Mutations in a minibinder against the toxin RelE

The target was the addiction module toxin RelE from Bacteroidales: MKATSKKDNDIRELYFSDEFVKFYDMLQDKVKAKFEHTMDVIRTEYVLSTKFVKHLENTDLYEMRVSVSTNEYRTILFAVDDDNIILSKKILLLNGFLKKSTKDYNKQIKIAERILKDFEL

The starting design was an 89-residue minibinder: MSKYFNRVRGRVDDHKKLIIVVDLKRENLDEEELERLVERAREFMRERGLDADVHVSEDFLVIVTKQNVVFESDEEHERFLEELAEYLR

Folding the sequences together gives this model.
């Protein structure tokens, strides 16, 4: 897990898993720019709208949402300091993917849970 | 016990802003009741001289102060949250 850069106005710190970094590094620059914007929203905004972040029902996880053209990208998040992401200072970015189907999404949630378990142990 | 929410939590962050989250029982709230709860939260803060943004996000009512808040003790902080919970009940 790697801490990202921190600026004076940041209220949250984002930490990237190796799997997220590998995913991020393969994105086109246009997509990276949208990811950077959304990550800056998470770093700086007290209230996070469902446009950017949504709780995953029946889990302790959240999804970060990035839309570029017709593509819907997701990143699974874990709030370290509180079960409510709004109250958490530290956020882990576990895995990122292009949303294709509900079945693929469920596989990505299982991957995220495995990544999280590795961090916690 | 409130039929409208489960708990009230908060913290003061590194920028000395008070952030409060109310875990709503959305199944027990229609739009009018939700708007009333939001207005009561604003009123609670105004009565205490606090300018605050109040938002609803999914199943949460979120209150964030615009000015710095400093509690002299954890007990004072906890009492403030308990008073808010009673006011919203």
């Amino acid at each position: 897990m790697k801490a990202t850069s921190k600026k004076d106005n940041d209220i949250r710190e984002l930490y990237f898993s190796d799997e997220f970094v590998k995913f991020y590094d393969m994105l086109q620059d246009k997509v990276k720019a949208k990811f950077e914007h959304t990550m800056d929203v998470i770093r700086t905004e007290y209230v996070l709208s469902t446009k950017f972040v949504k709780h995953l029902e029946n889990t302790d996880l959240y999804e970060m949402r990035v839309s570029v053209s017709t593509n819907e990208y997701r990143t699974i998040l874990f709030a370290v300091d509180d079960d409510n992401i709004i109250l958490s200072k530290k956020i882990l970015l576990l895995n990122g993917f292009l949303k294709k189907s509900t079945k693929d999404y469920n596989k990505q949630i299982k991957i995220a849970e495995r990544i999280l378990k590795d961090f916690e142990l | 016990m409130s039929k409208y929410f489960n708990r009230v939590r908060g913290r003061v962050d590194d920028h000395k802003k008070l952030i409060i989250v109310v875990d709503l029982k959305r199944e027990n709230l229609d739009e009018e009741e939700l708007e009333r709860l939001v207005e009561r939260a604003r009123e609670f803060m105004r009565e205490r001289g606090l300018d605050a943004d109040v938002h609803v996000s999914e199943d949460f009512l979120v209150i964030v102060t615009k000015q710095n808040v400093v509690f002299e003790s954890d007990e004072e902080h906890e009492r403030f949250l308990e008073e808010l919970a009673e006011y919203l009940r």

All structures and outcomes described here are model predictions, and none was tested by experiment.

The binder laid a four-stranded sheet against target loops and a short helix. At the center, binder I19, V21, V62 and V64 covered a largely nonpolar patch formed by target Y46, V47, I86 and L87. At the rim, binder R7 and R9 paired with the acidic target stretch D82–D83, and binder D14 with target K89. This design was the first incumbent, the running best against which each mutant was compared.

1. H15V was strongly disfavored by the calculation. Binder H15, in a loop, had rested on target N9 and hydrogen-bonded to the backbone of target D10. Valine, whose side chain cannot form that bond, only grazed target Y46. The bond from binder S57 to the target L48 backbone also disappeared.

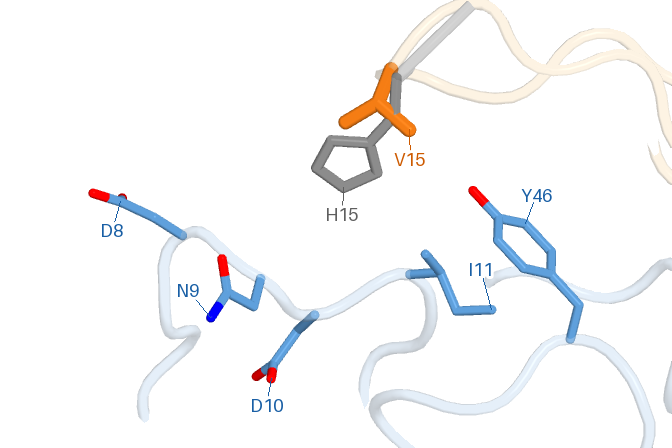
H15V is shown with the old side chain in gray, the new one in orange, and target D8, N9, D10, I11 and Y46 in blue. The close-ups each come from a single predicted structure, whose polar contacts are dashed; only those that persist from model to model count as bonds in the text.

2. H15Q was inferior by the score. Glutamine can donate hydrogen bonds, yet it only brushed target D8, D10, I11 and Y46. Polarity alone apparently did not reproduce the fit of the histidine ring.

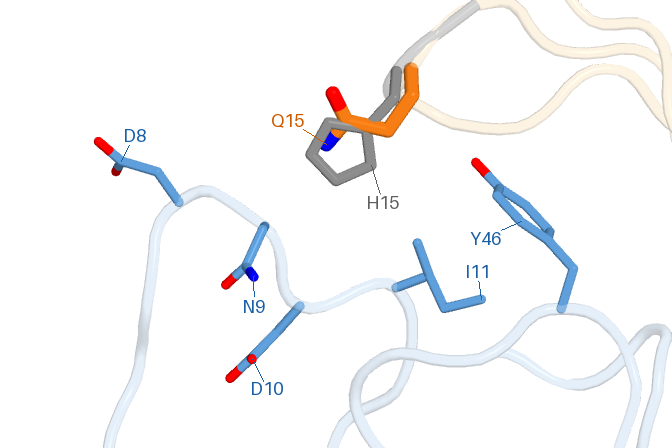
H15Q is shown with target D8, N9, D10, I11 and Y46.

3. F60L left predicted binding about unchanged and was not kept. On strand 4, binder F60 had lain against target N84, whereas the smaller leucine hardly reached target N84 and I86. Binder S57 also lost its backbone bond. The phenyl ring seemed to have contributed little.

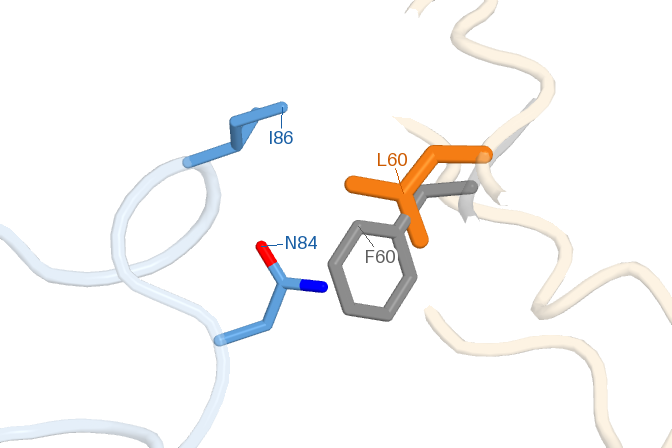
F60L is shown with target N84 and I86.

4. R9K/I19F/S57Y was computed to be highly unfavorable. Binder K9 preserved the salt bridges to target D82 and D83. On strand 2, F19 kept target Y46 but exchanged target L87 for I11. On strand 3, Y57 spread over target L48, S49, T50 and I86, bonding to the backbone of V53 instead of L48. Binder D13 and V62 lost their packing against target Y46 and V47, respectively, so the new rings may have shifted the sheet.

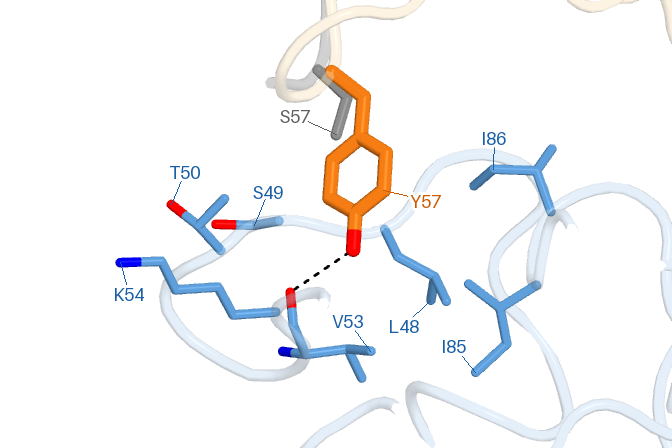
S57Y is shown with target L48, S49, T50, V53 and I86.

5. K17W was predicted to diminish binding sharply. At this strand 2 position, both lysine and tryptophan leaned on target Y46, and the contacts did not explain the loss.

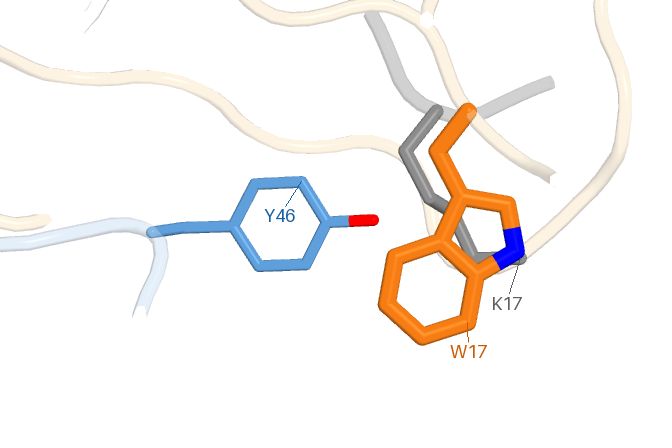
K17W is shown with target Y46.

6. R9L/R11Y/H15N was far inferior by the score. The mutant could not be placed reliably on the target, so its contacts were unknown. It lacked the charge that had paired with target D82 and D83, along with the side chains that had bonded to the backbones of target L87 and D10. Any of these changes could have mattered.

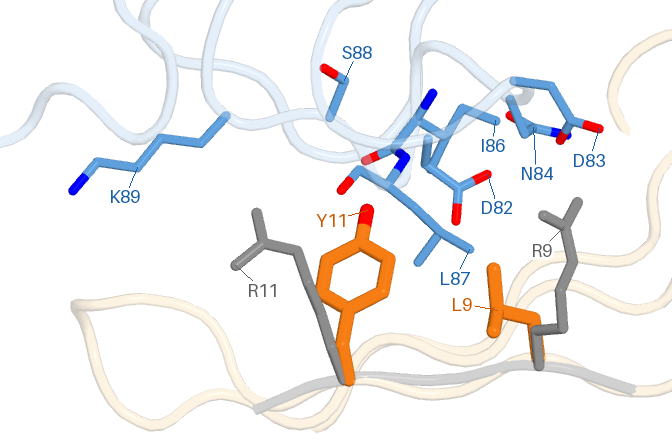
R11Y and R9L are overlaid on the incumbent's pose, with target D82, D83, L87 and K89.

7. D14E/D23N/H55F was disfavored by the calculation. In the binder loop, E14 retained the salt bridge to target K89, and on strand 3, F55 sat against target V47 as histidine had. Binder position 23 lost only a glancing contact with target N84. These small differences offered no clear cause.

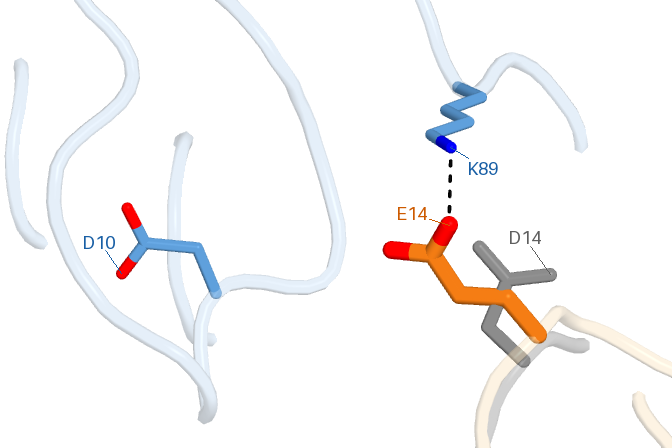
D14E is shown with target D10 and K89.

8. F60W was predicted to boost binding and became the incumbent. Where phenylalanine had packed against target N84, tryptophan also reached target Y62 and I86. The larger indole probably covered surface that neither phenylalanine nor leucine could span.

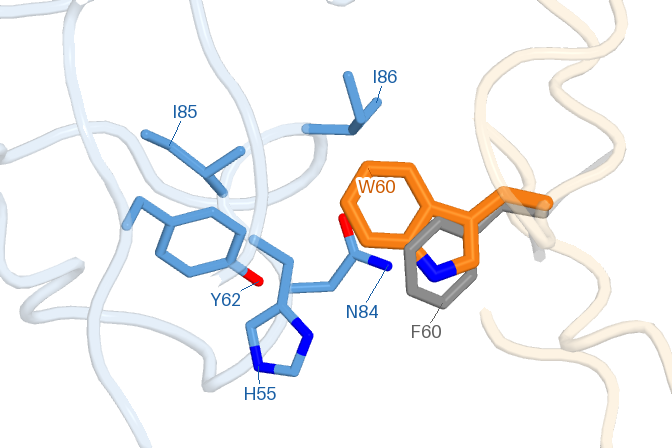
F60W is shown with target H55, Y62, N84, I85 and I86.

9. H15F/D53R/E58D, made with W60 in place, was computed to be very unfavorable. Binder F15 lay against target N9 and I11 but gave up the bond to the D10 backbone. R53, at a previously unengaged strand 3 position, just skimmed target Y46. In this incumbent, binder loop residue E58 touched target T50 and K54 and bonded to the target H55 backbone, and D58 kept all but K54. The earlier position 15 mutants made H15F the likeliest cause, though it was not isolated.

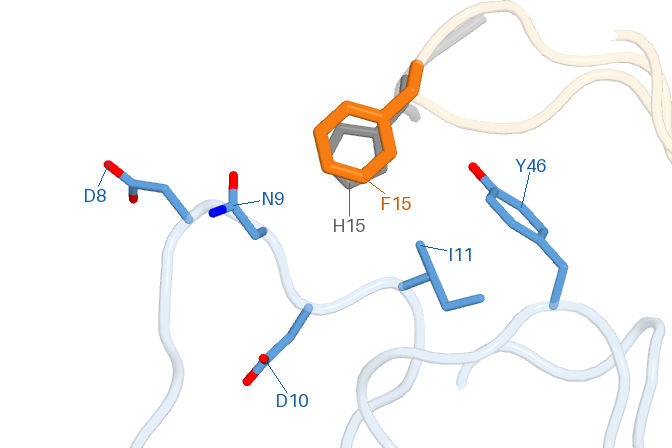
H15F is shown with target D8, N9, D10, I11 and Y46.

10. I19K was heavily disfavored by the calculation. Binder I19 had nestled against target Y46 and L87. Lysine kept Y46 and bonded to the target I86 backbone, but left L87 and brought its positive charge near target R12. Binder R11 moved from target L87 to the D81 backbone, and binder D13 stopped packing against target Y46. A charge appeared poorly suited to this nonpolar center.

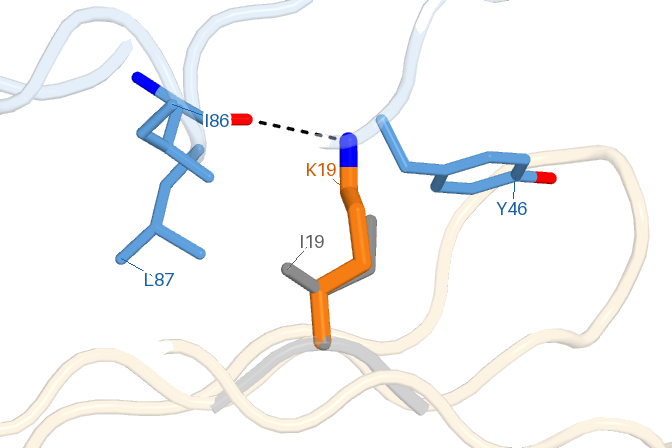
I19K is shown with target Y46, I86 and L87.

11. R9V/D14H/E58V was predicted to diminish binding greatly, and no dependable arrangement of the complex emerged. The mutations removed the charged partners of target D82, D83 and K89, as well as the carboxylate that had bonded to the target H55 backbone. Losing these rim anchors together plausibly left the binder poorly oriented.

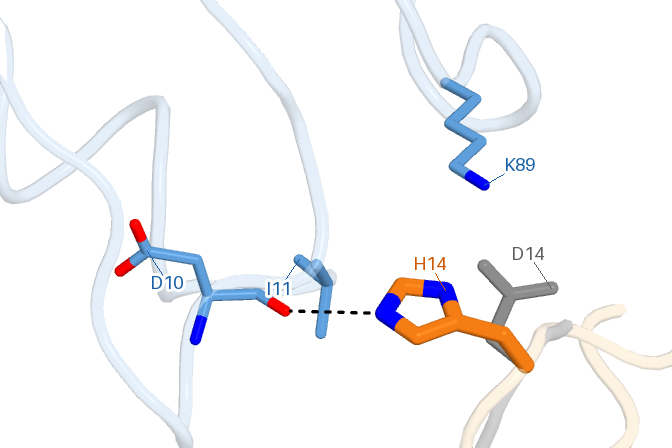
D14H is shown with target D10, I11 and K89.

12. R9K/S57T/E58D was superior by the score and became the incumbent, with W60 retained. Binder K9 held the salt bridges to target D82 and D83 and lay against target L87. T57 kept the hydroxyl bond to the target L48 backbone and, with its extra methyl group, met target V47. The shorter D58 released target K54 but kept T50 and the target H55 backbone bond. Binder V21 also gained contact with target N84. Added packing with the polar bonds intact may explain the gain, but no single mutation could be credited.

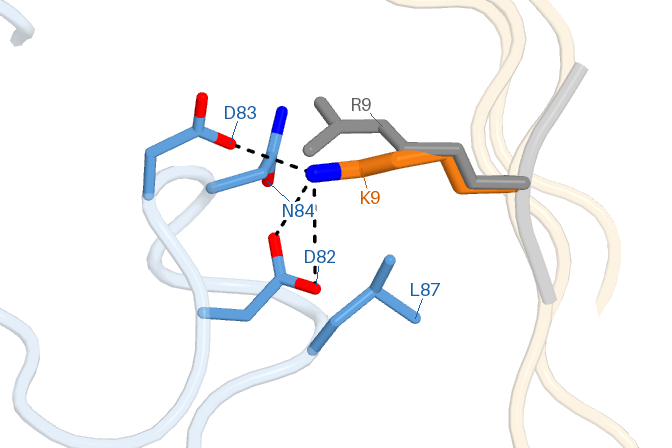
R9K is shown with target D82, D83, N84 and L87.

13. K9Y was computed to be unfavorable. On strand 1, tyrosine stayed against target L87 and added packing and a hydrogen bond with target N84, but the salt bridges to D82 and D83 were gone. The neutral contacts apparently did not make up for the missing charge.

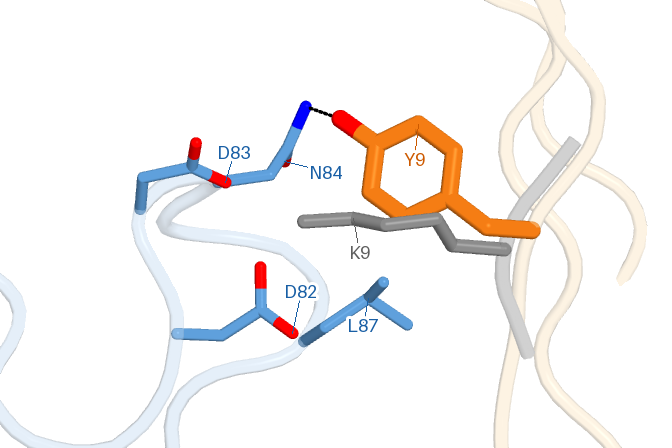
K9Y is shown with target D82, D83, N84 and L87.

14. R7Y/K9E/D14K was far inferior by the score. Binder Y7 lost the salt bridge to target D83 and scarcely met N84, while E9 put a negative charge beside target D82. K14 no longer paired with target K89 and bonded to the target D10 backbone, which binder H15 released. Binder R11 also came close to the like charge of target K89. Mismatched charges along the rim were the probable cause.

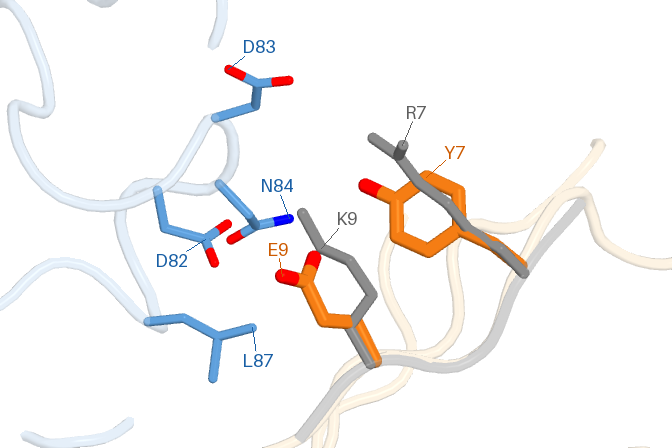
K9E and R7Y are shown with target D82, D83, N84 and L87.

15. D13F/D14W/H15N was strongly disfavored by the calculation. Binder F13 traded the hydrogen bond to target Y46 for packing against target I11, L87, S88 and K89. W14 lost the salt bridge, lay across target K6, I11, R12 and K89, and took over the D10 backbone bond, while binder N15 bonded to target Y46. Farther away, binder T57 and D58 lost their bonds to the target backbone. Broad aromatic contact seemed a poor replacement for these polar interactions.

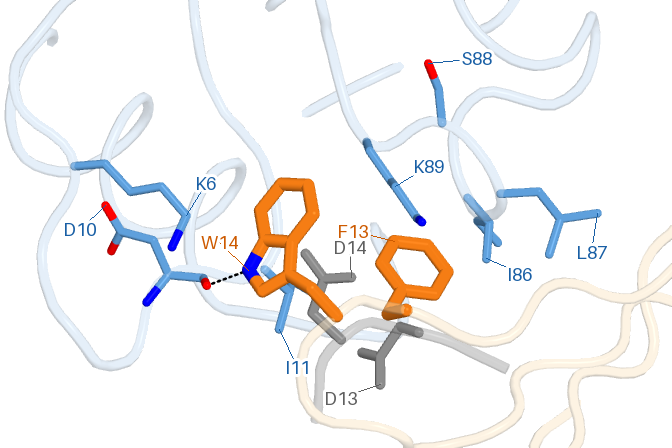
D13F and D14W are shown with target K6, D10, I11, L87, S88 and K89.

16. H15I was predicted to diminish binding severely. Like valine, isoleucine lost target N9 and the D10 backbone bond and made only faint contact with target Y46. This again suggested that a branched nonpolar side chain cannot hold this target loop.

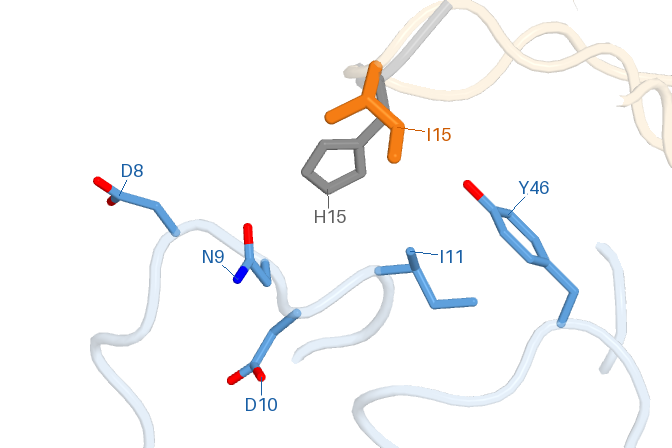
H15I is shown with target D8, N9, D10, I11 and Y46.

17. N6D was essentially neutral by the score and was not adopted. Neither asparagine nor aspartate made lasting contact with the target from this strand 1 position.

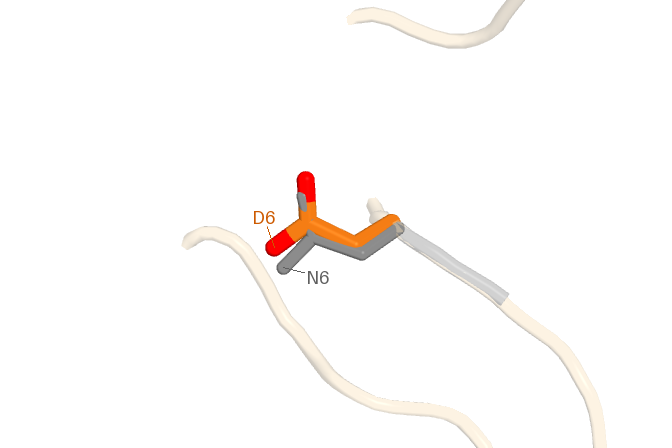
N6D is shown with no target residue near enough to draw.

The best design was mutant 12, which carried R9K/S57T/E58D/F60W relative to the start: MSKYFNRVKGRVDDHKKLIIVVDLKRENLDEEELERLVERAREFMRERGLDADVHVTDDWLVIVTKQNVVFESDEEHERFLEELAEYLR

It was far superior to the starting design by the score, and its interface was predicted with confidence. In that model, binder W60 contacted target H55, Y62, N84, I85 and I86.

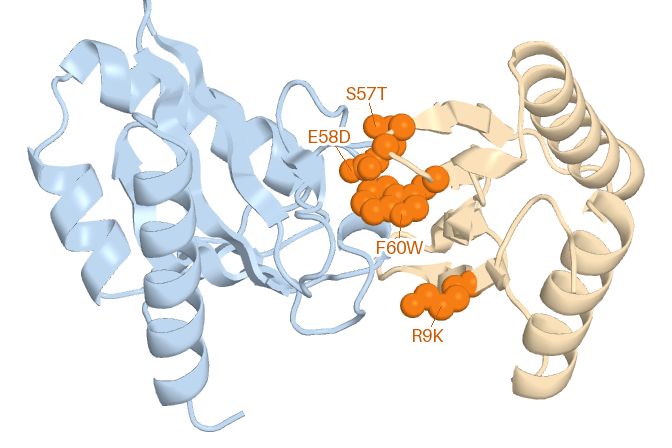
The final complex is shown with the target in pale blue, the binder in pale orange, and the side chains changed by R9K/S57T/E58D/F60W as orange spheres.

The predictions favored a nonpolar center surrounded by matched charges and hydrogen bonds. In the center, binder I19, V21, V62 and V64 covered target Y46, V47, I86 and L87. Tryptophan was preferred at binder position 60, the only gain traced to a single mutation. At the rim, the favored design had positive side chains at binder positions 7 and 9 for target D82–D83, and an acid at 14 for target K89. Binder D13 bonded to target Y46, and binder R11 to the target L87 backbone. Histidine was preferred at binder position 15, where every mutant that replaced it fared worse. Compact polar residues, threonine at 57 and aspartate at 58, suited the backbones of target L48 and H55.

The calculations argued against lysine at binder position 19, tryptophan at 17 and loss of the positive charge at 9. Reversed rim charges and aromatic rings at 13, 14, 19 or 57 were also disfavored, although that evidence came only from combined mutations.